# Binder mutations at the interface with phosphopantetheine adenylyltransferase

The target was phosphopantetheine adenylyltransferase, an enzyme of coenzyme A biosynthesis, from an unclassified Anaerovibrio.

Target sequence (possibly one domain of the protein): MSSAIFPGSFDPVTNGHFDIIERAAKIFDRLVVGVFNNIRKQSFLPVQVRVKAIKEAVADIENVEVVSFDGLLADYMIDNDIQVIVRGLRSVTDFEYEQGQAQIIKSIHHDLDTFFMLTKPELSYISSSVVREVHNFGGDISTLVPESVLIAIEHFNNK

The site centred on a helical stretch of the target from D94 to I108, together with L72 to D75 and nearby strand residues such as F36 and R87. The binder was a 64-residue miniprotein that met this surface mainly through four strands and its second helix.

Starting binder sequence: DDEDEIKSRPFKLVFNYRGYTFKYRRRGEEYEVFVFDENGNFVDSLRMPKEFLKEFLRVFRPVD

The predicted pose of the binder on its target:
């Protein structure tokens, strides 16, 4: 049984993230989408809202579990018997940074590995920070994020 | 020399994970990260933009 985790802040989750989730779910028997909870840092959306939006987006994908956690990624992986970290690459130029990090992770935890997946070219310009900036200026983000994110933002802001 | 100049720059943070010591500092638009084992031996170093550093730190550094 192969298990992987796709970790991030997902503030919010984007169509680029969803592309990676959907494709990774076809490769691994179990995929955990791990949402970092940083209670000391102000976020665009509360962690519970982010988790709910992701759960709704992936509702039709049977082997995807969405969790949040406060602690270290490495500790969560060990405690839950997960040996693979999935990372999305938006461009080849980011690979050197990601490869270096993966090598350090491997040298500390020999049983952990990193699986890299290229984001589709048409989604490579999308990041959570781009989404937040476009939204902050009153722009239309409907093509950048899953529908569940649009609903979550509208619901949160109107309350 | 270049080694002395590098050693004279202060680190923004030093932390430990399972005996490993991590030190990082800003270097222009990037951050330098140095990793040492429990005996103080150099393991590796890398440079990365702030976005990448934030994600990397979540692997080994407690949130505070």
């Amino acid at each position: 049984m192969s298990s992987a985790i796709f970790p991030g802040s997902f503030d919010p989750v984007t169509n680029g993230h969803f592309d990676i989730i959907e494709r990774a779910a076809k490769i691994f028997d179990r995929l955990v989408v791990g949402v970092f909870n940083n209670i000391r840092k102000q976020s665009f959306l509360p962690v519970q809202v982010r988790v709910k939006a992701i759960k709704e987006a992936v509702a039709d994908i049977e082997n995807v579990e969405v969790v949040s956690f406060d602690g270290l990624l490495a500790d969560y992986m060990i405690d839950n018997d997960i040996q693979v970290i999935v990372r999305g690459l938006r461009s080849v130029t980011d690979f050197e940074y990601e490869q270096g990090q993966a090598q350090i992770i491997k040298s500390i935890h020999h049983d952990l590995d990193t699986f890299f997946m290229l984001t589709k070219p048409e989604l490579s310009y999308i990041s959570s920070s781009v989404v937040r900036e476009v939204h902050n200026f009153g722009g239309d983000i409907s093509t950048l994020v899953p529908e569940s994110v649009l609903i979550a933002i509208e619901h949160f802001n109107n309350k | 020399d270049d080694e002395d100049e590098i050693k004279s720059r202060p680190f923004k943070l030093v932390f430990n994970y399972r005996g490993y010591t991590f030190k990082y500092r800003r270097r222009g638009e990037e951050y330098e990260v140095f990793v040492f084992d429990e005996n103080g031996n150099f393991v590796d170093s890398l440079r990365m933009p702030k976005e990448f550093l934030k994600e990397f730190l979540r692997v080994f550094r407690p949130v505070d």

All structures and binding effects described here were computational predictions, with no experimental measurements behind them. Each variant carried mutations in the binder and was compared with the running best, initially the starting design.

## The binder's sheet and second helix

Y17L + F22M was expected to hurt binding. In the starting design, Y17 on the first strand lay against target L72, I108 and H109 and hydrogen-bonded to D75 and H109, while F22 on the second strand touched target I108. The variant could not be placed reliably on the target. Leucine has no hydroxyl, so lost hydrogen bonding was a plausible cause, although the removal of a ring at position 22 may also have mattered.

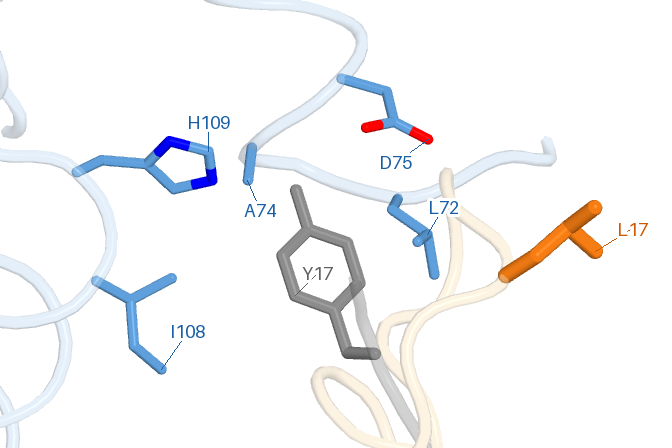
Y17L, overlaid on the earlier design's pose near L72, D75, I108 and H109, with the old side chain in gray, the new one in orange and target residues in blue. Here and below, any dashes link polar atoms that lie close in one sampled model; the text follows the consensus of the predictions, so the two can differ.

E55Y + V59I, both in the second helix, was expected to help. E55 had formed a salt bridge with target R87; the tyrosine gave this up but rested against R87 and the hydrophobic F36 and L73. I59 kept the valine's contacts with target L73 and I105, and binder M48 lost its contact with target Y97. Covering more nonpolar surface may have outweighed the salt bridge, though neither mutation was tested alone. This variant became the running best.

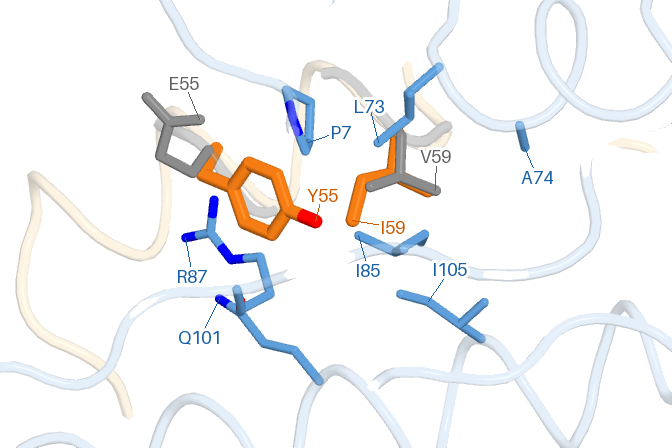
E55Y + V59I, shown with target residues including L73, R87 and I105.

Y17L + E30W was expected to hurt substantially. It removed the Y17 hydrogen bonds to target D75 and H109, along with the one from E30, on the third strand, to target Y97. No dependable binding arrangement emerged. The recurrence of Y17L suggested a need for the tyrosine, but the bulky tryptophan could have added a cost of its own.

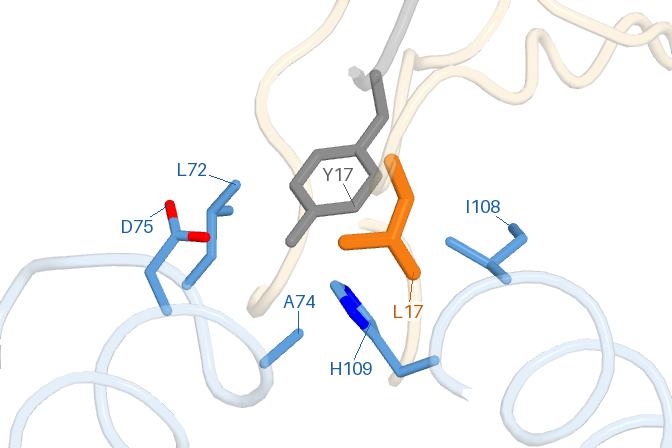
Y17L, superimposed on the earlier design's pose beside target L72, A74, D75, I108 and H109.

For F52M + R58I, both in the second helix, the expected harm was also large. M52 retained contacts with target Y97 and E98 and a backbone hydrogen bond to Q101, but lost the phenylalanine's contact with D94. I58 still touched target F36 and kept the backbone-to-backbone bond with L73. However, it lacked the hydrogen bonds that R58 had made to the backbone of target D70 and G71. An aliphatic side chain cannot donate such bonds, which probably accounted for part of the loss.

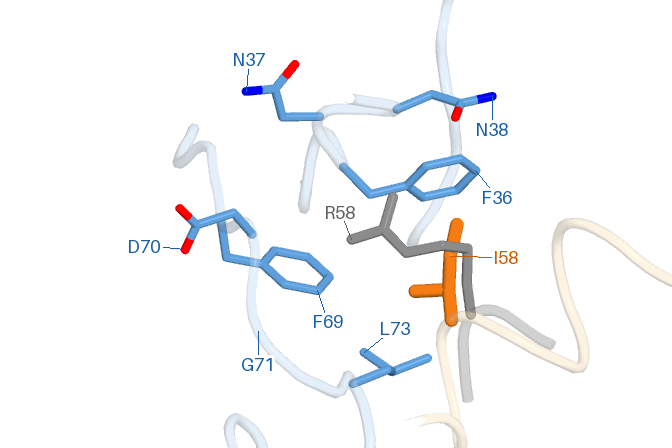
R58I, with target F36, F69, D70, G71 and L73 among the surrounding residues.

F60W + R61K was expected to help binding. F60, at the end of the second helix, had contacted target I104, I105 and I108; the larger tryptophan kept these and also reached A74 and H109. Loop position 61 only grazed target L72, whether as arginine or lysine, and binder R18 lost its contact with target H109. The new contacts pointed to fuller coverage of a hydrophobic patch, although the pairing left the credit unresolved. Both mutations were carried into the running best.

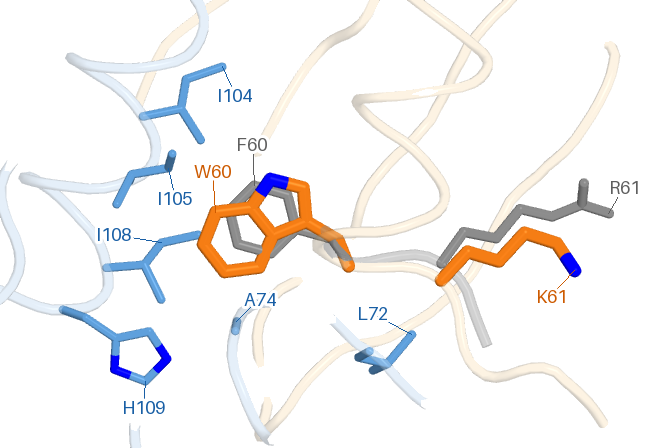
F60W + R61K, beside target L72, A74, I104, I105, I108 and H109.

## Aromatic positions along the target helix

Y17V + F52L was expected to hurt greatly. Y17 had been nestled among target L72, A74, D75, I108 and H109, and F52 had lain against target D94, Y97 and E98. With smaller aliphatic residues at both positions, the binder's placement became uncertain. Valine lacks the tyrosine's reach and hydroxyl, and leucine lacks the flat face of a ring, so either change could have been responsible.

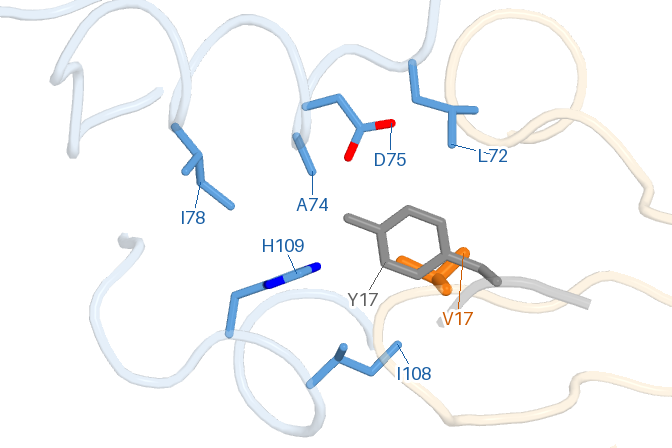
Y17V, shown with target L72, A74, D75, I78, I108 and H109.

A large detrimental effect was expected from F52H + W60R, for which no reliable complex was obtained. Histidine put a smaller, more polar ring where F52 had met target D94, Y97 and E98. Arginine brought a charge to the position where W60 had covered target I104, I105 and I108. Burying a charge against isoleucines is generally unfavorable, though that cost could not be separated from the change at 52.

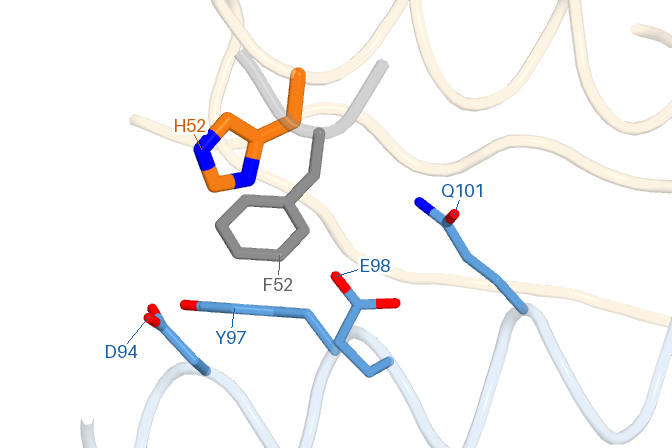
F52H, laid onto the earlier design's pose next to target D94, Y97, E98 and Q101.

F22I + F56L was expected to hurt binding considerably. On the second strand, I22 no longer held the contact that F22 had made with target I108. In the helix, L56 still touched target Q101 but exchanged I104 for I105. Binder V35, F52 and Y55 gained contacts with target I108, Q101 and P7, respectively, whereas Y17 lost its hydrogen bond to target H109 and its close fit against D75, and M48 parted from target Q101. Removing the two rings appeared to shift the interface well beyond the mutated positions.

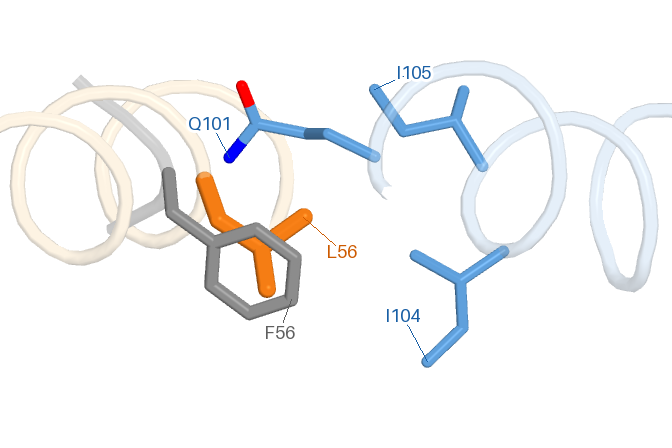
F56L, with target Q101, I104 and I105.

## The fourth strand and the end of the second helix

D44I + K61G was expected to hurt. On the fourth strand, isoleucine touched target I104 just as aspartate had, so the added hydrophobicity brought no new partner. G61, like the lysine, only skimmed target L72. Binder R18 and V63 gained contacts with target H109 and L72, respectively, while M48 lost its contact with target Q101. These small changes did not clearly explain the result.

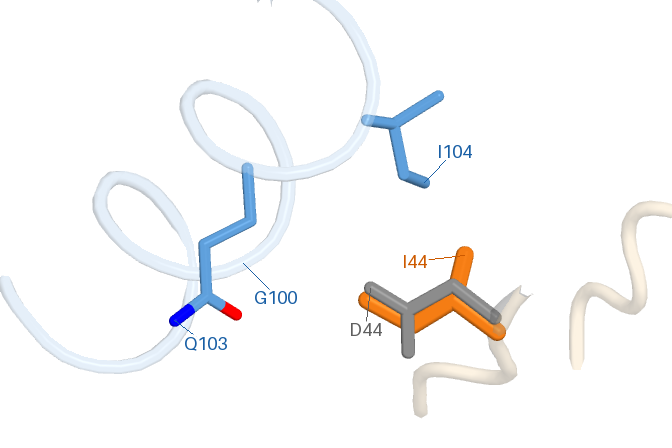
D44I, near target G100, Q103 and I104.

With R58L + I59V, binding was expected to be hurt severely. R58 had hydrogen-bonded to the backbone of target D70 and G71, and I59 had rested on target L73 while bonding through its backbone to A74. The variant had no well-defined position on the target. Because valine had occupied position 59 in the starting design, and the earlier R58I variant had also fared poorly, loss of the arginine was the likelier cause.

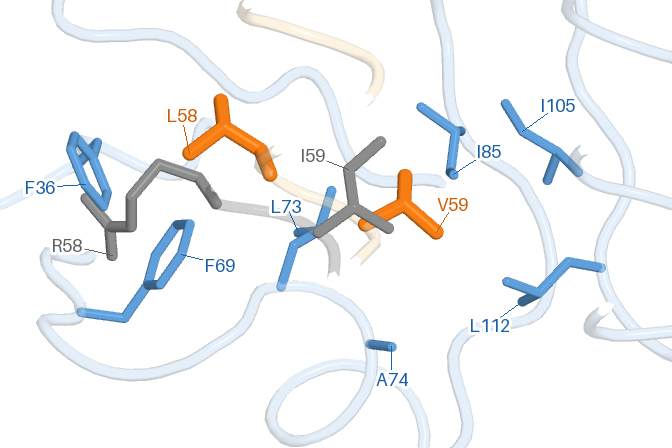
R58L + I59V, among target residues including F36, F69, L73, A74 and I105.

M48Q + F56Y was likewise expected to hurt a great deal. M48, on the fourth strand, had touched target Q101, and F56 had lain against both Q101 and I104. Each mutation added a polar group, and the resulting binder could not be positioned with confidence. The amide or the hydroxyl may have lacked a hydrogen-bond partner, or the tyrosine may simply have been too long.

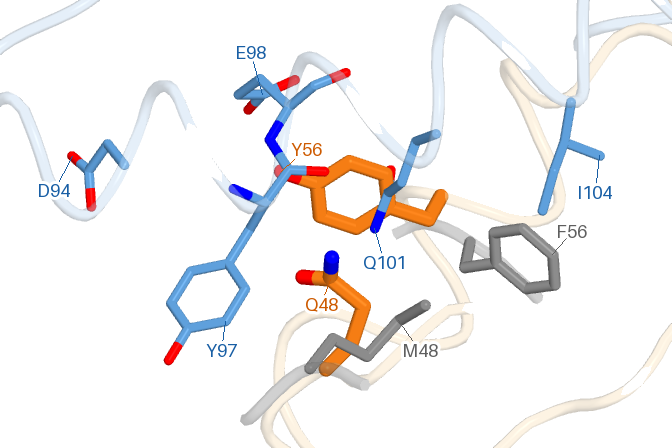
F56Y + M48Q, overlaid on the earlier design's pose with target D94, Y97, E98, Q101 and I104.

Y20F + L46A was expected to help. On the second strand, F20 preserved the contact with target I108 while shedding a hydroxyl that had made no hydrogen bond to the target. On the fourth, A46 touched only target G100, whereas leucine had also reached Q101 and I104. Binder Y55 gained a contact with target P7. The contacts offered no clear explanation, although a smaller residue opposite the glycine may have let the surfaces settle together. The pair entered the running best.

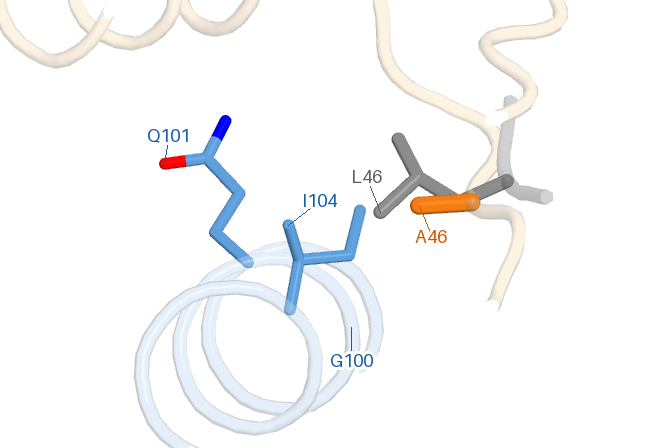
L46A, facing target G100, Q101 and I104.

## Position 20 and the rim of the interface

F20D + D64W was expected to hurt heavily. It replaced the ring against target I108 with a short, charged side chain, and added bulk at the binder's last residue, which had only brushed target R40. No credible binding arrangement was found. Aspartate is a poor match for isoleucine, making position 20 the more obvious suspect, though the tryptophan was not tested separately.

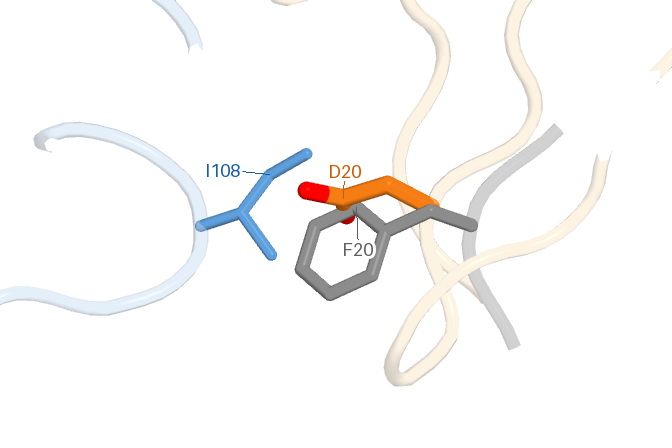
F20D, superimposed on the earlier design's pose beside target I108.

The expected harm from F20V + F56E was large as well, and the binder's placement was again unresolved. Valine offered less surface than F20 to target I108, while glutamate introduced a charge where F56 had met target Q101 and I104. Variants with leucine, tyrosine and glutamate at 56 had all fared poorly, consistent with a need for a nonpolar ring, although each carried a second mutation.

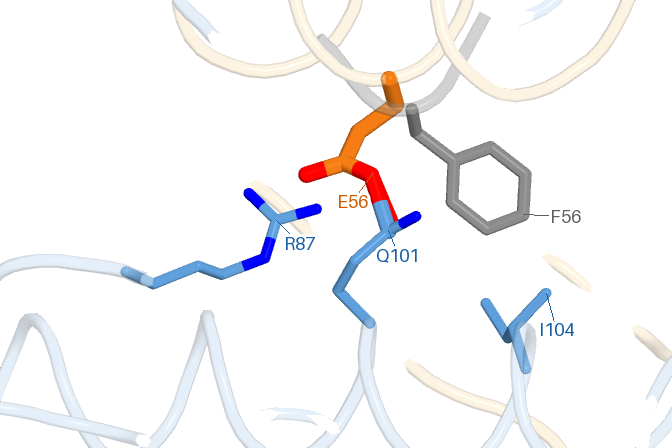
F56E, shown with target R87, Q101 and I104.

S45I + K61L was expected to hurt binding substantially. S45, on the fourth strand, and K61, in the terminal loop, had made only marginal contact with target I104 and L72, respectively. The variant nevertheless lacked a trustworthy placement. The contacts did not explain this; an effect of the added hydrophobic residues on the binder's own structure was one possibility.

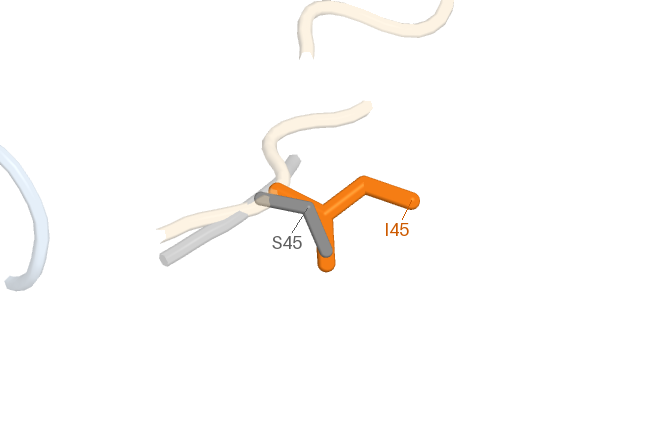
S45I, laid onto the earlier design's pose, with no target residue close enough to be drawn.

L53I + V63A was expected to hurt. L53, in the second helix, had grazed target Q101, and V63, in the terminal loop, had grazed target R40 and D70. Neither replacement maintained a contact, and binder F52 lost its backbone hydrogen bond to target Q101. The β-branched isoleucine, less suited to helices than leucine, may have disturbed its neighbor.

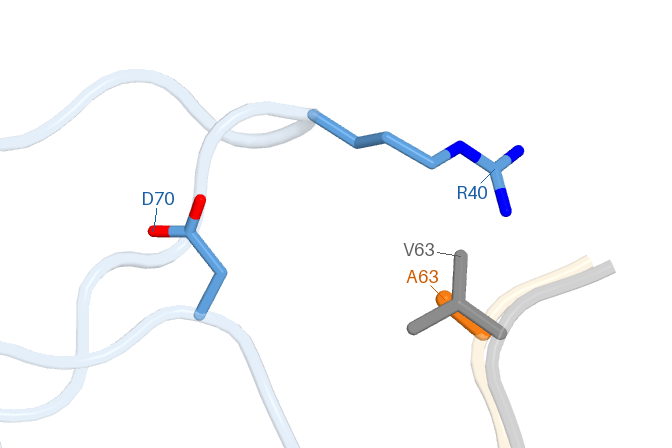
V63A, near target R40 and D70.

## The interface as a whole

The best design overall combined Y20F + L46A + E55Y + V59I + F60W + R61K. It was expected to bind far better than the starting design, and its interface was predicted with confidence.

Final binder sequence: DDEDEIKSRPFKLVFNYRGFTFKYRRRGEEYEVFVFDENGNFVDSARMPKEFLKYFLRIWKPVD

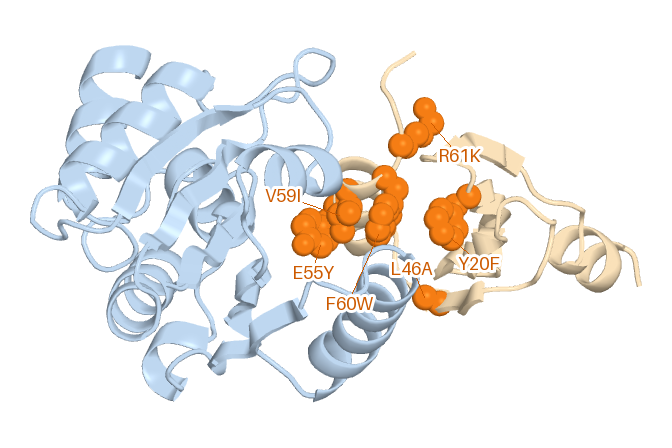
The whole final complex, with the target in pale blue, the binder in pale orange and side chains that differ from the start as orange spheres.

Because mutations came in pairs, preferences at single positions remained inferences. The predictions favored aromatic coverage of the target's helical face: binder F52 against Y97 and E98, F56 against Q101 and I104, F20 and F22 against I108, and W60 across I104, I105 and I108. Beside that face, they favored binder Y55 against target F36, L73 and R87, a branched hydrophobic residue at 59 against L73, and accommodated a small residue at 46 opposite G100.

The favored polar anchors were binder Y17, hydrogen-bonded to target D75 and H109, and binder R58, bonded to the target backbone from F69 to G71. The predictions argued against making either anchor aliphatic, shrinking the aromatic residues, placing charges at binder positions 20, 56 or 60, or adding hydrophobic bulk at rim positions such as 44, 45 and 61.